# Reshaping a minibinder against a FilR1 middle domain-containing protein

One lysine stands out on the target's surface: the starting binder packs against it and hydrogen-bonds to it through its own backbone. That lysine belongs to the methanogenesis regulatory protein FilR1 middle domain-containing protein from Methanosarcinaceae, and the sequence here may be a single domain of it.

Target sequence: MQSELIDVVFRSQKRRDLLLLLGEEPRTMEDIKVLLDVSPTAILPQIKRLTDSNLVIQKNGSYELTDMGEQVFKKARALVDVLTLVEKDNYWIEHDLGGIPQYLLDKIGEIKDCNLVKADPSQIFEPNTELLEYFASSRYLMVFSSFYRPEFLPLYSKLGRLESEVSLIFTESVLEKFLYNYEKKIRRLATMDNTELCVCKDGVKIAELIVSDRGMMISLFDSQGRFYHEYMYCSEPQAISWARELFDFYESRALRVDGEKSLDSFICTPESGAFSESLLLSLH

Starting binder, 66 residues: MDLVDALFLMRENPKYQPYFFNLLMGIDEDDENPEESIIEFLEDYGIDVDEFKSDYRDYLRRRYGR

Every structure and every effect on binding described here is predicted by computer, not measured.

The lysine is Lys158, part of a mostly helical site with nonpolar residues such as Leu132, Ala136 and Leu162 and charged ones such as Arg161, Glu163, Lys185 and Arg188. The binder meets it with helices 1 and 2, the loop after helix 2, and an arginine on helix 4. Each mutant is built from the working design, the best so far, and compared with it.

## Valine in place of Leu24, glutamate in place of Asp30, tyrosine in place of Arg63

What happens when these three binder positions change together?

The mutant is strongly disfavored by the calculation. In the working design, Leu24 packs against the target's Lys158 and hydrogen-bonds to it through the backbone, Asp30 forms a salt bridge with Arg188, and Arg63 forms one with Glu163. The mutant has no reliable predicted placement, so its contacts are unknown. Valine shortens a packing side chain, glutamate lengthens an acid and tyrosine removes a charge, but their effects cannot be separated.

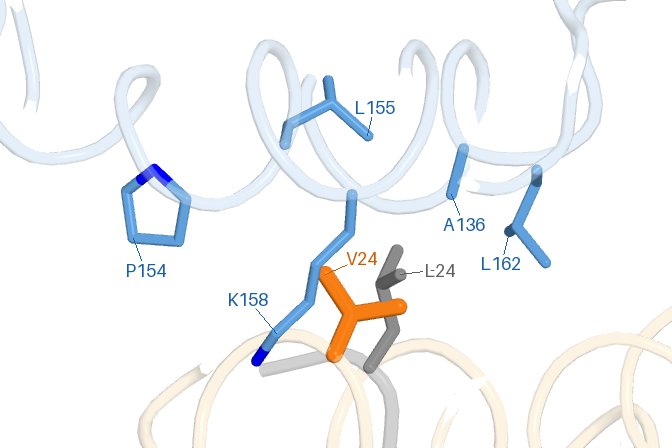
Valine in place of Leu24 near the target's Leu155, Lys158 and Leu162, with the old side chain gray, the new one orange and target residues blue. Dashes in these pictures mark polar contacts in a single prediction; the text follows the consensus of the predictions, so the two can differ.

## Aspartate in place of Glu29

How does a shorter acid fare in the binder's loop?

The calculation is indifferent, and Glu29 stays. Glutamate pairs with the target's Arg188, whereas aspartate pairs with Arg161, hydrogen-bonds to Ser157 and rests against Lys158. With several basic residues nearby, an acid of either length can apparently find a partner.

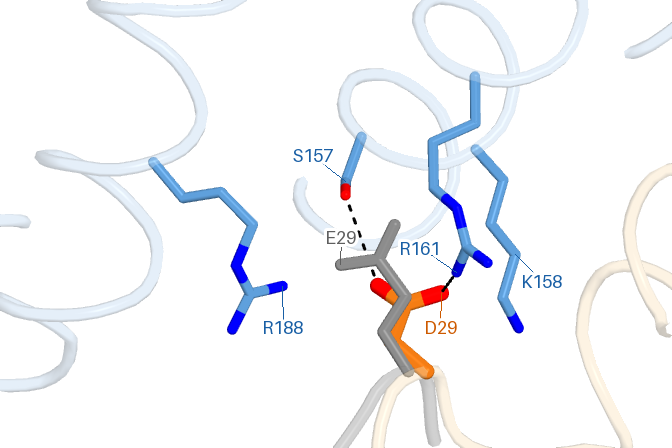
Aspartate in place of Glu29, with the target's Ser157, Lys158, Arg161 and Arg188.

## Lysine in place of Phe21

What does a positive charge do at this position in helix 2?

It is heavily disfavored. Phe21 lies against the target's Leu132, Glu133 and Ala136, and with lysine the complex cannot be modelled with confidence. Although Glu133 offers an opposite charge, a flexible, charged chain is probably a poor substitute for a broad nonpolar ring.

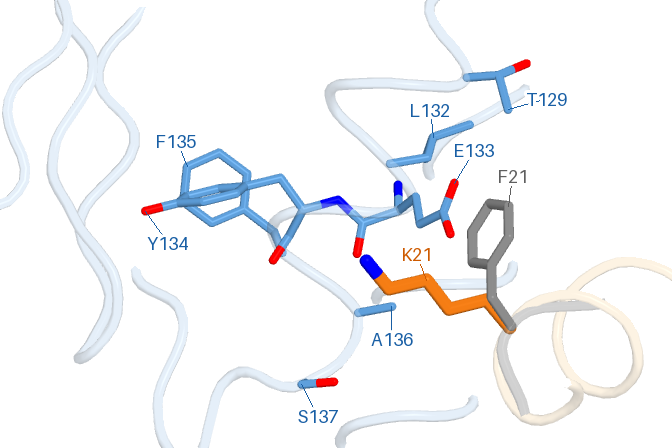
Lysine in place of Phe21, laid onto the earlier design's pose near the target's Leu132, Glu133 and Ala136.

## Tyrosine in place of Glu29

And what of an aromatic ring in the loop?

The calculation disfavors it. Glu29 has its salt bridge with the target's Arg188, while the tyrosine mutant yields no dependable pose. Since aspartate is tolerated, the lost negative charge is a plausible cause, though added bulk may also matter.

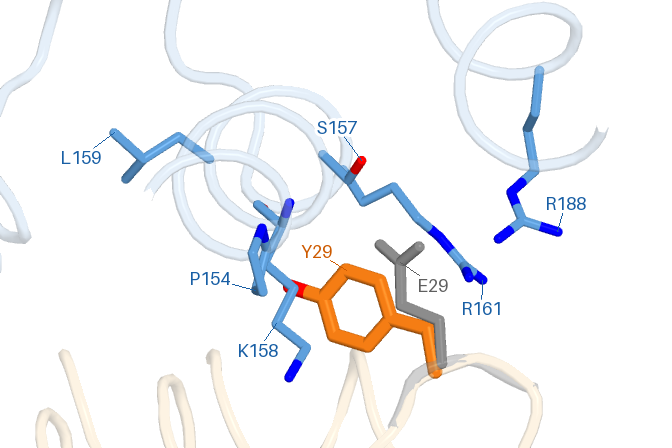
Tyrosine in place of Glu29, laid onto the earlier design's pose near the target's Lys158, Arg161 and Arg188.

## Glutamine in place of Leu7, leucine in place of Phe21, serine in place of Asp30

How does the binder respond to mutations spread over two helices and the loop?

This combination is disfavored by a wide margin, and its position on the target is uncertain. Beforehand, Leu7 touches the target's Leu162, Phe21 covers the patch around Leu132, and Asp30 pairs with Arg188. The mutations make a nonpolar contact polar, remove a ring and neutralize an acid. Any of them could contribute.

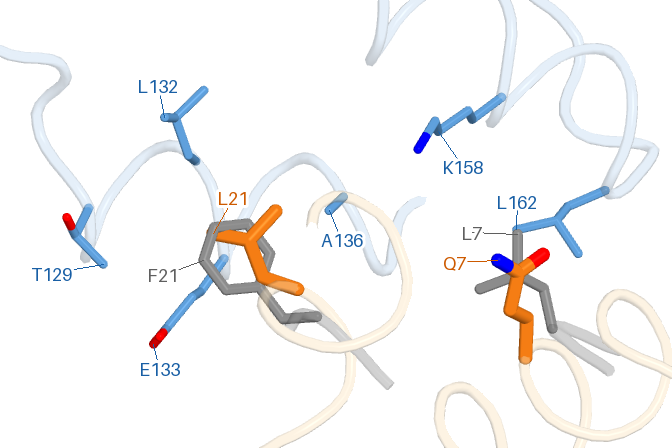
Leucine in place of Phe21 and glutamine in place of Leu7, with target residues including Leu132, Ala136 and Leu162.

## Isoleucine in place of Val4

What difference does one extra carbon make in helix 1?

The calculation favors it, and Ile4 enters the working design. Both residues pack against the target's Arg161, so the contacts alone do not explain the gain. Isoleucine may simply cover the arginine's hydrocarbon stem more fully.

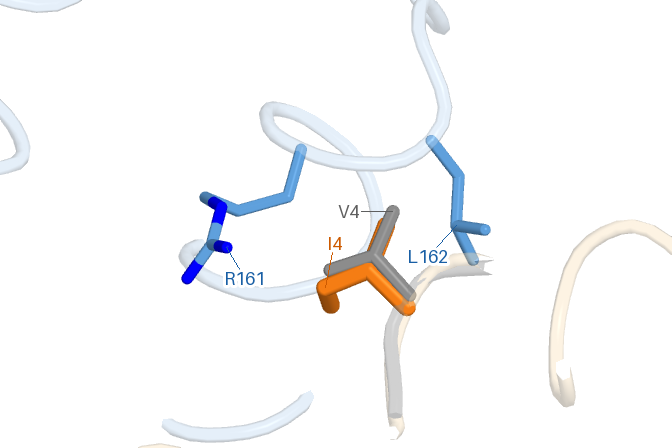
Isoleucine in place of Val4, beside the target's Arg161 and Leu162.

## Arginine in place of Phe8

How does arginine compare with the ring one turn further along?

Neither is clearly favored, so Phe8 remains. The ring sits against the target's Leu162 and Glu163. Arginine still touches Leu162, forms a salt bridge with Glu163 and hydrogen-bonds to the backbone of Arg161. These polar links may only repay the loss of the ring's packing.

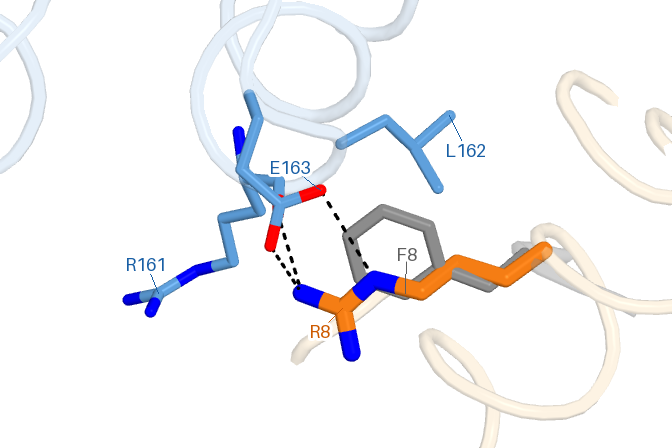
Arginine in place of Phe8, with the target's Arg161, Leu162 and Glu163.

## Serine in place of Asp28

What follows when this loop position becomes neutral?

The mutant is sharply disfavored by the calculation. Asp28 forms a salt bridge with the target's Lys185, while serine merely grazes Lys158. The binder's Glu29 picks up a contact with Lys158, which evidently does not compensate. As the only mutation here, it suggests that the charge pair with Lys185 matters greatly.

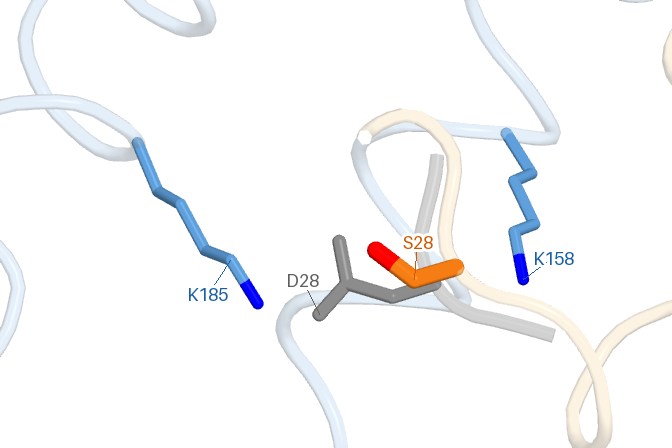
Serine in place of Asp28, with the target's Lys158 and Lys185.

## Methionine in place of Leu24

What does an unbranched side chain do next to the target's Lys158?

Methionine is favored, and the working design takes on Met24. Like leucine, it packs against Lys158 and keeps the backbone hydrogen bond to it. The unchanged partner leaves the reason open, but a longer, more flexible nonpolar chain may settle better into this surface.

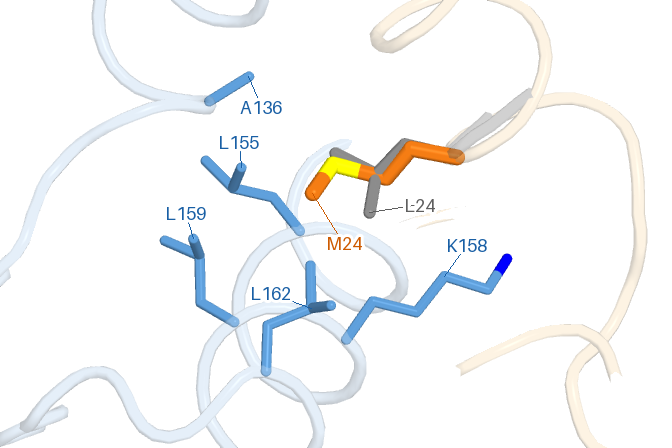
Methionine in place of Leu24, among the target's Ala136, Leu155, Lys158, Leu159 and Leu162.

## Arginine in place of Phe8, alongside Met24

How does this mutation fare now that Met24 is present?

Again the calculation has no real preference, and Phe8 is kept. Arginine links to the target's Glu163 and the backbone of Arg161, but gives up the ring's contact with Leu162. The binder's Arg11 now leans on that leucine, while Glu29 stops packing against Arg188. The exchanges appear to balance.

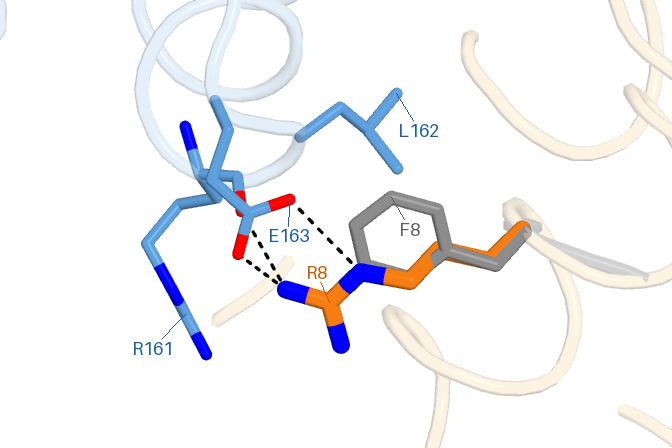
Arginine in place of Phe8, shown against the target's Arg161, Leu162 and Glu163.

## Tyrosine in place of Phe21

What is the effect of adding a hydroxyl to this ring?

It is disfavored by the calculation. In the working design, Phe21 contacts the target's Thr129, Leu132, Glu133 and Ala136, whereas tyrosine retains only Leu132 and Glu133. The hydroxyl may shift the ring out of its seat. Together with the lysine result, this points to a patch that prefers a wholly nonpolar side chain.

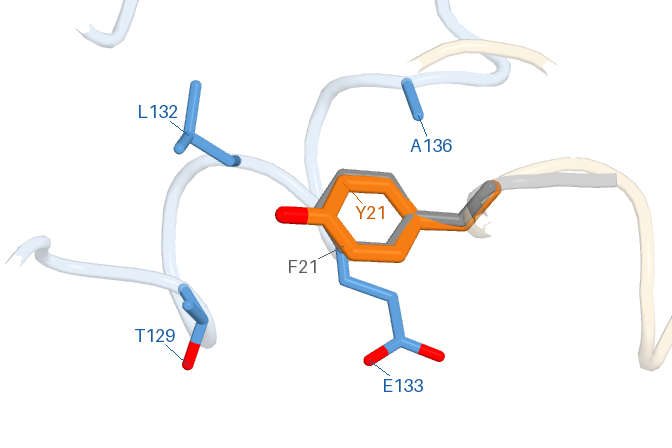
Tyrosine in place of Phe21, with the target's Thr129, Leu132, Glu133 and Ala136.

## Arginine in place of Phe8, aspartate in place of Glu29, arginine in place of Glu40

What comes of making these three mutations at once?

The calculation favors the set, and all three are carried forward. Arg8 exchanges the ring's packing for a salt bridge with the target's Glu163. Glu29 has by now been modelled bonding to Ser157, Arg161 and Arg188; Asp29 keeps the first two, leaves Arg188, and both packs and pairs with Lys158. Position 40, in helix 3, makes no lasting target contact with either side chain. Elsewhere, the binder's Met25 reaches Leu155, and Arg11 loses its hydrogen bond to the backbone of Leu162.

The mutations at 8 and 29 each made little difference alone in earlier designs, and Arg40 is untested alone, so no single one earns the credit.

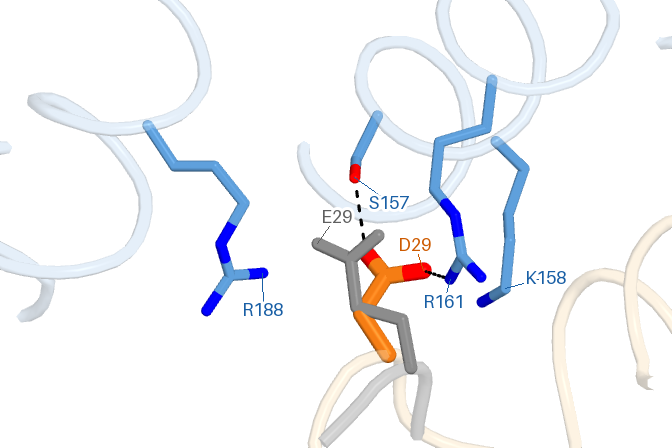
Aspartate in place of Glu29, amid the target's Ser157, Lys158, Arg161 and Arg188.

## Leucine in place of Ile4, tyrosine in place of Arg8, leucine in place of Asp28

How do these three uncharged replacements behave together?

They are strongly disfavored. Leu4 keeps isoleucine's contact with the target's Arg161. Tyr8 gives up the salt bridge but packs against Leu162 and Glu163 and hydrogen-bonds to the Leu162 backbone. Leu28 loses the pairing with Lys185 and finds no stable substitute.

Helix 2 also changes its contacts: Phe20 gains Ser137 and Met24 gains Leu162, but Met25 loses Leu132, Pro154 and Leu155. The earlier serine mutant makes the loss of Asp28 a likely contributor, although the other mutations may share the cost.

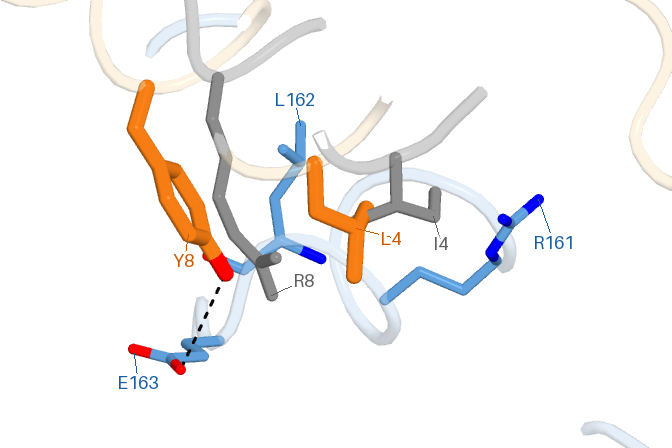
Tyrosine in place of Arg8 and leucine in place of Ile4, near the target's Arg161, Leu162 and Glu163.

## Glycine in place of Arg8

What happens with no side chain here?

The calculation disfavors the mutant. The salt bridge to the target's Glu163 disappears, and glycine only brushes Leu162. The binder's Ile4 gains a contact with Leu162, and Arg11 reaches Arg139 and the Leu162 backbone, but Met24 loses Ala136 and Met25 loses Leu155. Since phenylalanine and arginine perform alike, a substantial side chain seems to matter more than charge. Glycine may also loosen the helix.

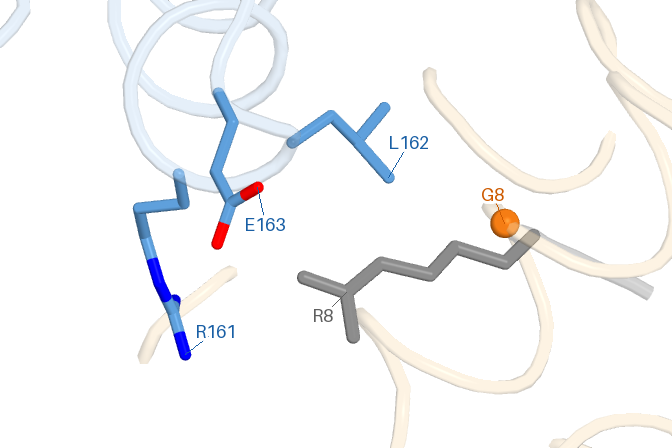
Glycine in place of Arg8, beside the target's Arg161, Leu162 and Glu163.

## Phenylalanine in place of Arg63

How does the calculation respond to a ring at this position in helix 4?

It neither favors nor disfavors it, and Arg63 stays. Arginine forms a salt bridge with the target's Glu163, while phenylalanine has no persistent target contact. The bridge seems dispensable in this design, perhaps because Arg8 also pairs with Glu163.

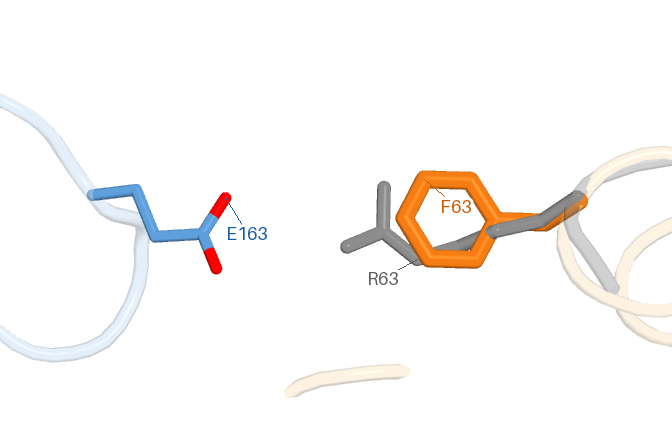
Phenylalanine in place of Arg63, with the target's Glu163.

## The resulting design

The best design overall carries Ile4, Arg8, Met24, Asp29 and Arg40. The calculation strongly favors it over the start and models its interface with confidence.

Final sequence: MDLIDALRLMRENPKYQPYFFNLMMGIDDDDENPEESIIRFLEDYGIDVDEFKSDYRDYLRRRYGR

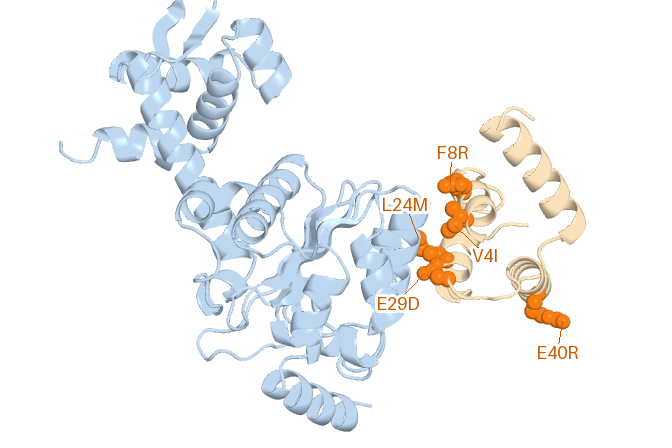
The whole final complex, with the target pale blue, the binder pale orange and side chains that differ from the start as orange spheres.

## What does this target want from a binder?

The predictions favor nonpolar packing flanked by complementary charges. On helix 2, they prefer phenylalanine at 21 against the target's Leu132, Glu133 and Ala136, and methionine at 24, which in the final model contacts Ala136, Leu155, Lys158 and Leu159. The binder's Leu7, Arg11, Phe20 and Met25 add packing, though none is tested alone, and the backbone at 24 and 27 holds the target's Lys158.

In the loop, the predictions favor acids facing the target's basic residues: aspartate at 28 for Lys185, and aspartate or glutamate at 29 near Lys158 and Arg161. Asp30 pairs with Lys184 and Arg188, but its own contribution is not isolated. On helix 1, they favor isoleucine over valine at 4 and a large side chain, arginine or phenylalanine, at 8. Position 63 appears more forgiving.

The predictions argue against lysine or tyrosine at 21, tyrosine at 29, glycine at 8, and giving up the acid at 28.